# Substitutions in a minibinder against a Haloglomus N-acetyltransferase

Target, an N-acetyltransferase from Haloglomus: MPGPVFLETERLELRTVEEEDADLVQEGRMNPEIRRYITSFRAPRSHAAVAEEVPADDGVHLFVVPRAGEHGGRSVGRAALDHVDETDGWANISFWLFPEAQGSGYATEAAAHLVAFGFRERGLRRITANAVAPNEGSIAVLGRLGFTHEGTQREKTMVDGEYVDLELYGLLRREWPGVDAVLDID

Starting binder: GKKAYEFRFSELKDMRAFAGALRAIFDALADEYEGHVFQDVEKDEDGNSVYVVRWTVRRLDDDR

All structures and binding changes were predicted computationally, and none was measured in the laboratory.

1. The starting binder, as the initial parent, received p.Gly1Ser and p.Arg54Lys. Its N-terminal Gly1 grazed target Asp184, and Arg54, in strand 3, rested against target Asp186. Predicted binding held about level, and the parent was kept. Ser1 hydrogen-bonded to target Asp186 while Lys54 lay against it, suggesting that one long, basic side chain could stand in for another.

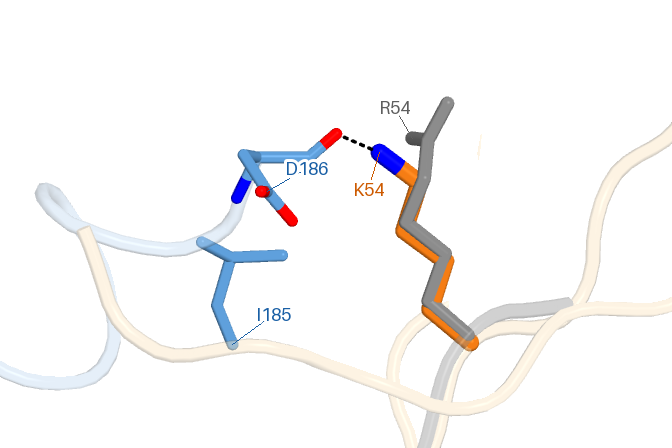
Binder p.Arg54Lys is shown near target Ile185 and Asp186, with the old side chain gray, the new one orange and target residues blue. Dashes in these pictures mark polar contacts in a single prediction; the text counts only contacts that most of the models share.

2. The substitutions p.Gln39Ile and p.Lys43Ile altered binder strand 2. Gln39 made main-chain hydrogen bonds with target Gly143 and Arg144, and Lys43 formed a salt bridge with target Glu136. The net prediction was much poorer binding. No reliable binding mode emerged, although removing the charge at position 43 may have contributed.

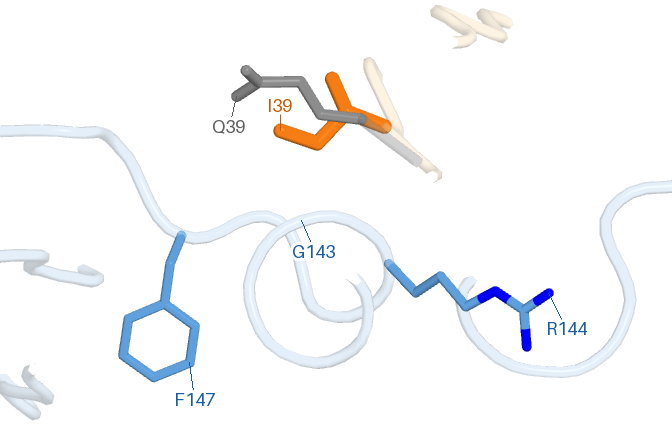
Binder p.Gln39Ile is shown with target Gly143, Arg144 and Phe147.

3. Also in strand 2, p.Phe38Met was paired with p.Asp40Glu. Phe38 lay against target Pro177, Val182 and Ile185, and Asp40 formed a salt bridge with target Arg144. The pair severely compromised predicted affinity. The binder could not be placed with confidence; either losing the ring or lengthening the acid might have disturbed the fit.

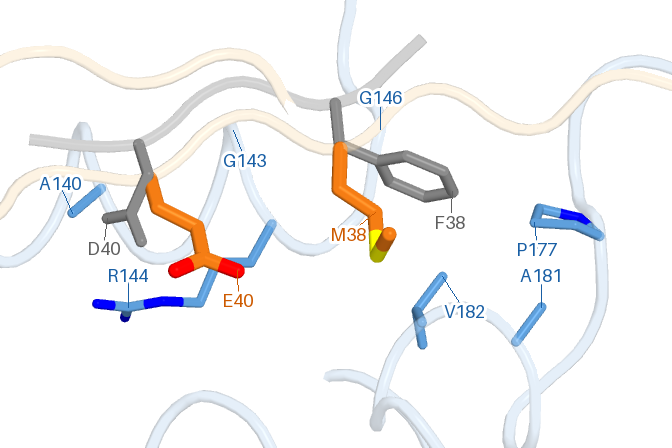
Binder p.Phe38Met and p.Asp40Glu are shown with target Arg144, Pro177 and Val182.

4. The substitution p.Arg54Gly removed the side chain that touched target Asp186. Per the model, it probably lowered affinity sharply. The new contacts were uncertain, but glycine offers no side-chain packing and may also have destabilized strand 3.

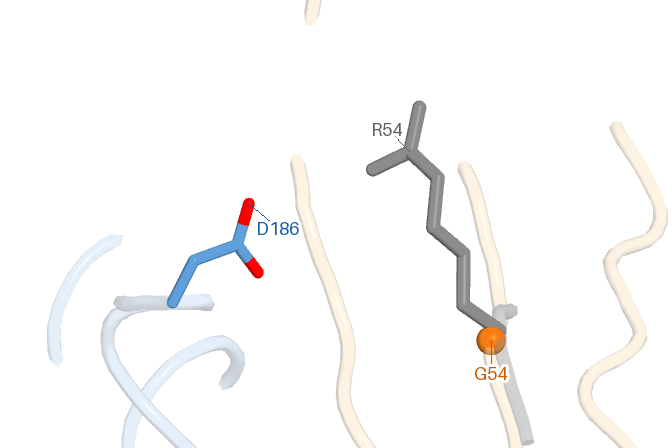
Binder p.Arg54Gly is shown with target Asp186.

5. This variant combined p.His36Tyr with p.Arg54Lys. His36, in strand 2, touched target Pro177 and hydrogen-bonded to the backbone of target Glu175, while Arg54 met target Asp186. The likeliest reading was no real difference in predicted affinity, and the parent stayed. Tyr36 spread across target Glu175, Trp176 and Pro177, and Lys54 kept the arginine's contact. Broader packing may have offset the loss of hydrogen bonds from binder positions 23, 36 and 49 and of packing by binder Val41.

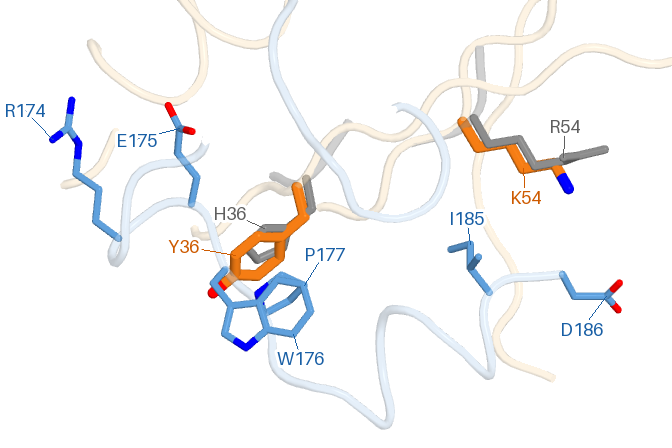
Binder p.His36Tyr and p.Arg54Lys are shown with target Glu175, Trp176, Pro177 and Asp186.

6. In the binder's N-terminal loop, p.Lys2Arg replaced a residue that brushed target Asp184 and Ile185. Modelled binding held about steady, so the substitution was not adopted. Arg2 contacted target Ala181 and Asp184 and made main-chain hydrogen bonds with target Asp184 and Asp186. Binder Arg54 lost its contact with the latter, perhaps cancelling any benefit.

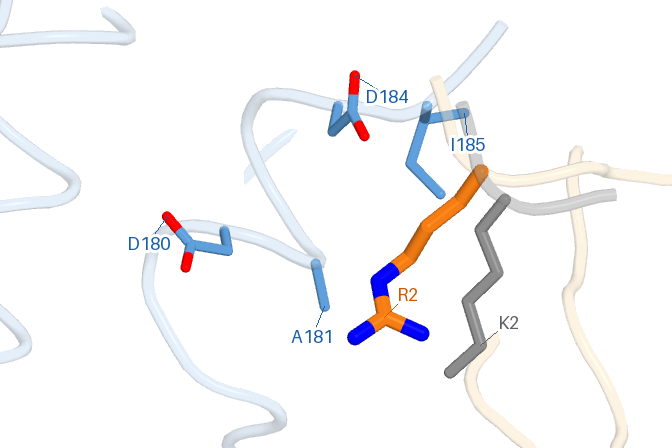
Binder p.Lys2Arg is shown with target Ala181, Asp184 and Ile185.

7. The substitutions p.Arg16Lys and p.Arg54Met came together. Arg16, in helix 1, engaged the target by packing against His149, salt-bridging to Glu167 and hydrogen-bonding to Tyr169; Arg54 touched target Asp186. Overall, predicted binding was far poorer. No dependable complex was obtained, and the two effects could not be separated.

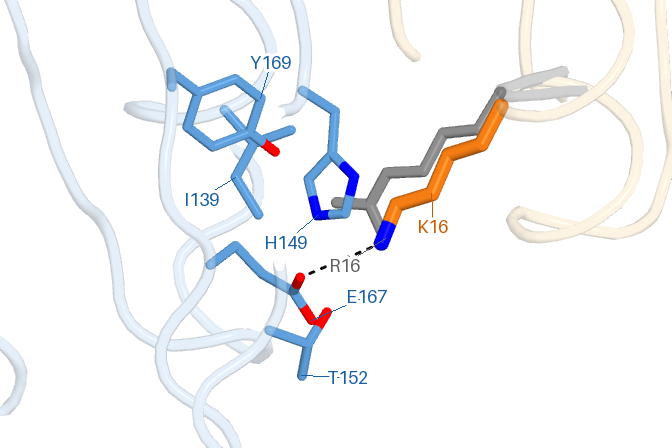
Binder p.Arg16Lys is shown with target His149, Glu167 and Tyr169.

8. On its own, p.Arg16Ser shortened the side chain that reached target His149, Glu167 and Tyr169. The substitution compromised predicted affinity. The binder's placement was uncertain, but serine was presumably too short to span these partners.

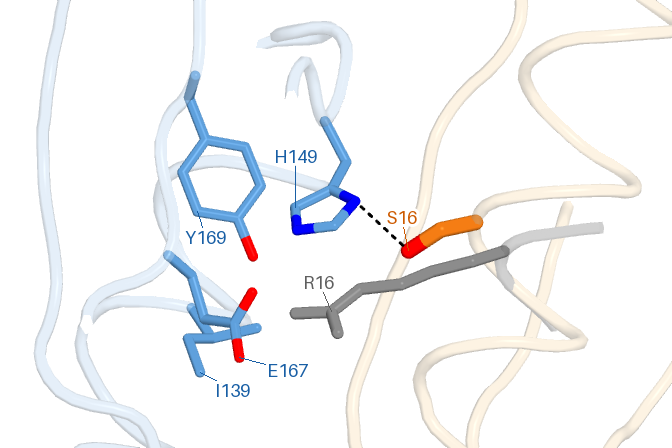
Binder p.Arg16Ser is shown with target His149, Glu167 and Tyr169.

9. The substitution p.His36Phe exchanged the ring that met target Glu175 and Pro177. According to the model, it probably lowered affinity. No trustworthy contacts were available to explain this. Loss of the histidine's hydrogen bond seemed an insufficient reason, since variant 5 had tolerated that loss.

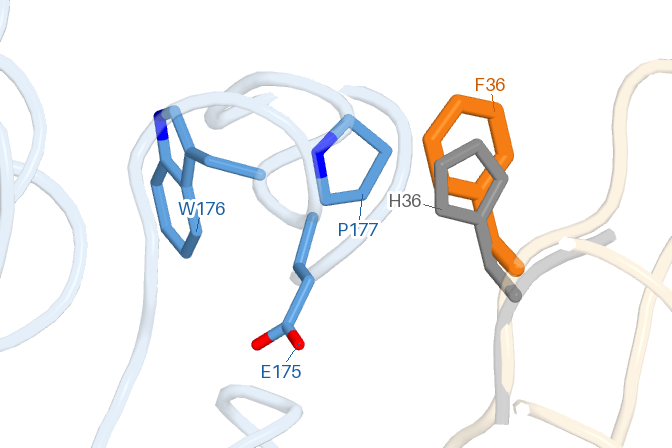
Binder p.His36Phe is shown with target Glu175, Trp176 and Pro177.

10. This variant carried p.Arg23Tyr in helix 1 and p.Val41Arg in strand 2. Arg23 hydrogen-bonded to target Thr148 and the backbone of target Phe147, and Val41 sat against target Ala140. The prediction read as a probable large loss of affinity. The geometry was unresolved; either lost hydrogen bonds or crowding beside the alanine could have been responsible.

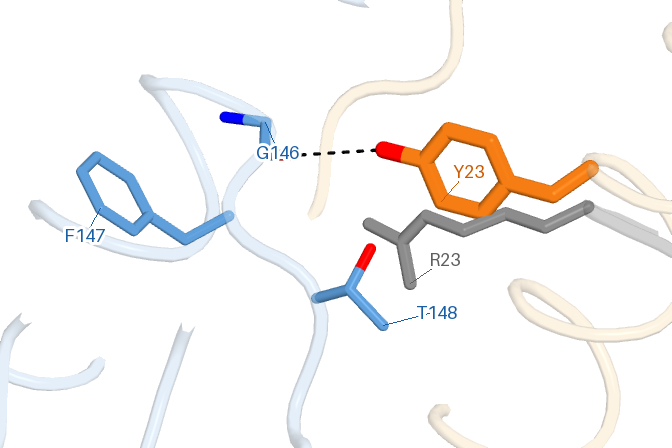
Binder p.Arg23Tyr is shown with target Gly146, Phe147 and Thr148.

11. In helix 1, p.Asp27His replaced the salt-bridge partner of target Arg174. Predicted binding worsened greatly. The model found no convincing arrangement, plausibly because a largely neutral histidine could not complement the arginine's charge.

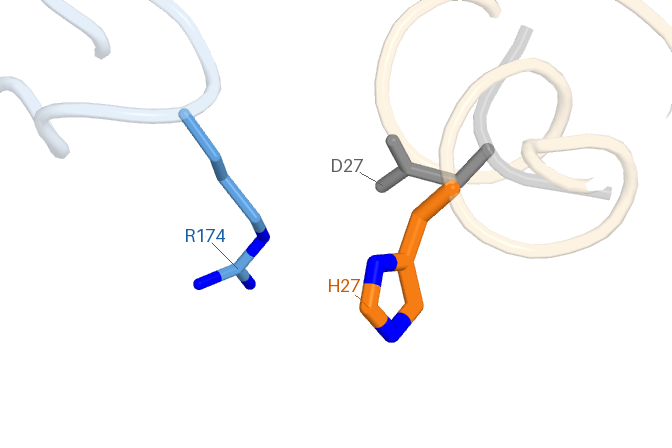
Binder p.Asp27His is shown with target Arg174.

12. The substitution p.Arg16Tyr put an aromatic ring where arginine had met the target's strand residues His149, Glu167 and Tyr169. The result was improved predicted binding, and this variant became the parent. Tyr16 packed against all three and kept the hydrogen bond to target Tyr169, while binder Leu12 and Val41 gained contact with target Ile139. This packing apparently outweighed losing the salt bridge and the contacts of binder Ala4 and Arg54.

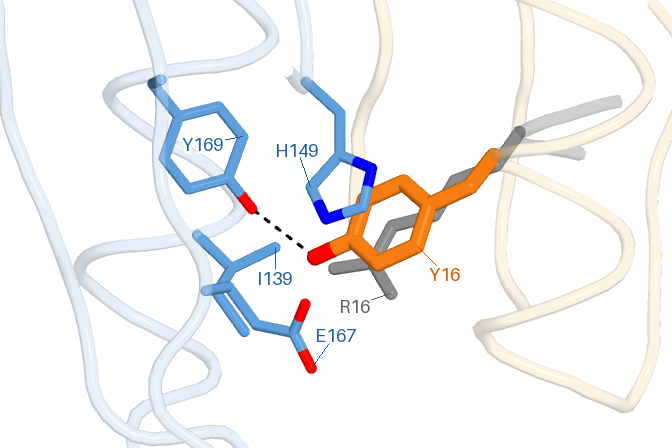
Binder p.Arg16Tyr is shown with target Ile139, His149, Glu167 and Tyr169.

13. In the new parent, p.Arg54Tyr replaced an arginine that no longer had a steady target partner. The substitution boosted predicted affinity and was carried forward. Tyr54 settled against target Ile185, probably giving that hydrophobic side chain a more suitable neighbor.

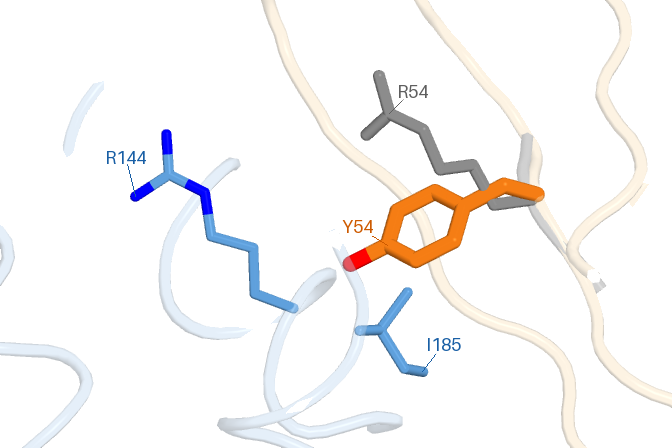
Binder p.Arg54Tyr is shown with target Arg144 and Ile185.

14. This variant combined p.His36Tyr and p.Tyr54Glu, at residues touching target Pro177 and Ile185, respectively. Per the model, the pair probably lowered affinity greatly. Tyr36 kept its contact with the proline, which binder Phe38 also reached, but Glu54 only skimmed target Ile185 and Asp186. Lost packing and charge repulsion at position 54 seemed the likelier cause, as p.His36Tyr had been tolerated in variant 5, albeit in another background.

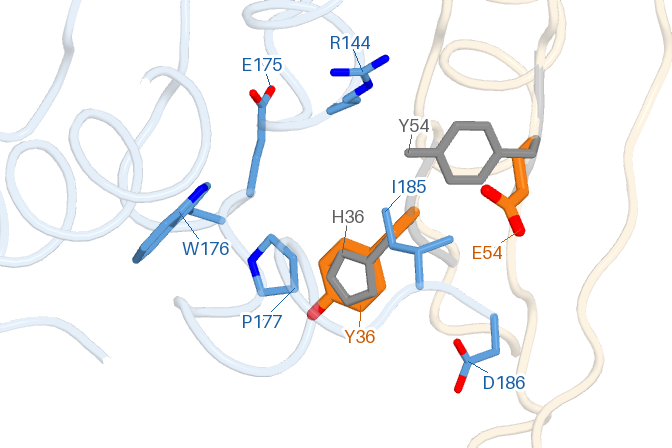
Binder p.His36Tyr and p.Tyr54Glu are shown with target Pro177, Ile185 and Asp186.

15. Strand 2 received p.Val37Asn and p.Phe38Gln. Val37 grazed target Gly146, and Phe38 lay against target Gly146, Val182 and Ile185. The prediction pointed to a probable loss of affinity. Gln38 hydrogen-bonded to the target backbone at Arg144 and Val182, but binder Tyr54 lost target Ile185. Binder Arg23 also traded its bond to target Phe147 for a salt bridge with target Glu175. Polar bonds seemed a poor replacement for the ring's packing, although neither substitution was tested alone.

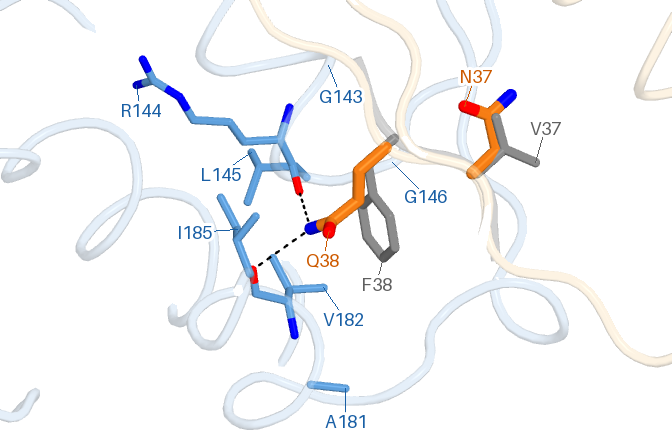
Binder p.Val37Asn and p.Phe38Gln are shown with target Arg144, Gly146, Val182 and Ile185.

16. The substitutions p.Arg23Lys and p.Gln39Met were combined. Both old residues hydrogen-bonded to the backbone of target Phe147; Arg23 also bonded to target Thr148, and Gln39 to target Gly143 and Arg144. On balance, predicted binding improved, and both substitutions entered the parent. Lys23 lay against target Thr148 and formed a salt bridge with target Glu175, while Met39 preserved the main-chain bonds to target Gly143 and Arg144. The new charge pair may have outweighed the lost hydrogen bonds, but neither substitution could be credited separately.

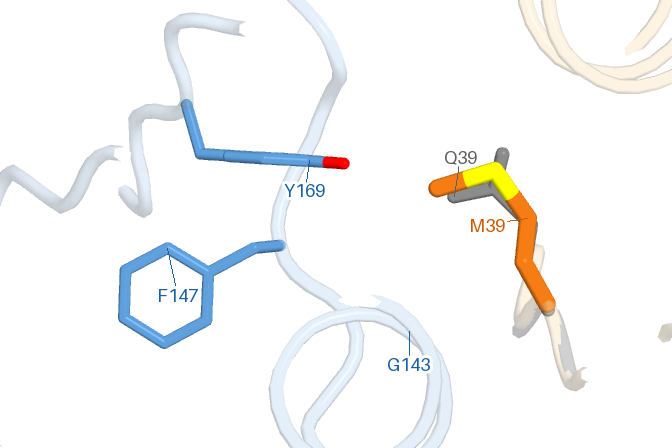
Binder p.Gln39Met is shown with target Gly143, Phe147 and Tyr169.

17. The substitution p.Tyr16Ala removed the ring covering target His149, Glu167 and Tyr169. The outcome was poorer predicted binding, and the parent was retained. Ala16 reached only target His149, and binder Lys2 lost a main-chain bond to target Asp184. Binder Leu12 gained contact with target Glu167 but apparently could not make up for the ring.

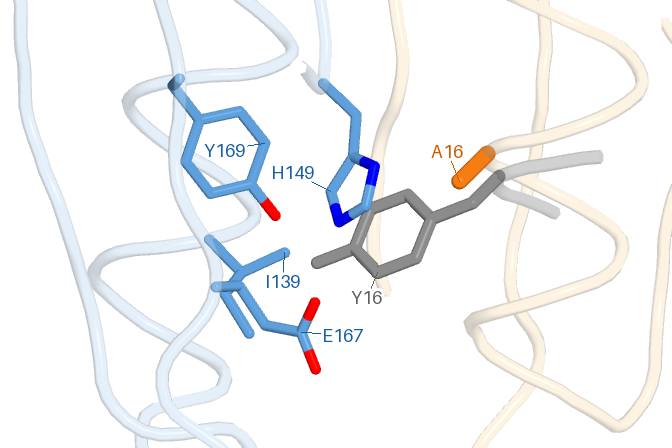
Binder p.Tyr16Ala is shown with target His149, Glu167 and Tyr169.

The best design was variant 16, carrying p.Arg16Tyr, p.Arg23Lys, p.Gln39Met and p.Arg54Tyr. Its interface was modelled with confidence, and its predicted binding was far better than that of the starting binder.

Final binder: GKKAYEFRFSELKDMYAFAGALKAIFDALADEYEGHVFMDVEKDEDGNSVYVVYWTVRRLDDDR

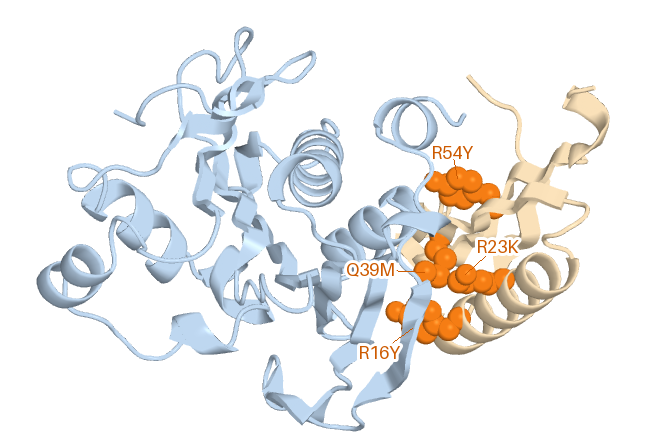
The final complex is shown with the target pale blue, the binder pale orange and the substituted side chains as orange spheres.

The predictions favored aromatic packing at two target surfaces. Binder Tyr16 covered target His149, Glu167 and Tyr169, while binder Phe38 and Tyr54 met the hydrophobic patch around target Ile185. Single substitutions supported both tyrosines, whereas the evidence for Phe38 came only from paired changes. Lys23 and Met39 were favored together, the lysine pairing with target Glu175 and the methionine's main chain bonding to target Gly143 and Arg144.

The favored design also kept His36 beside target Glu175 and Pro177, acidic Asp40 opposite target Arg144, and compact Val41 against target Ala140. Its Lys43, Ser49 and Tyr51 supplied a positive charge and hydrogen bonds to target Glu136.

The predictions argued against small residues at binder position 16, glycine or probably an acid at 54, and phenylalanine at 36. They also disfavored histidine at 27, although the original salt bridge there was not among the final contacts. Less certainly, they discouraged methionine or glutamine in place of the ring at 38.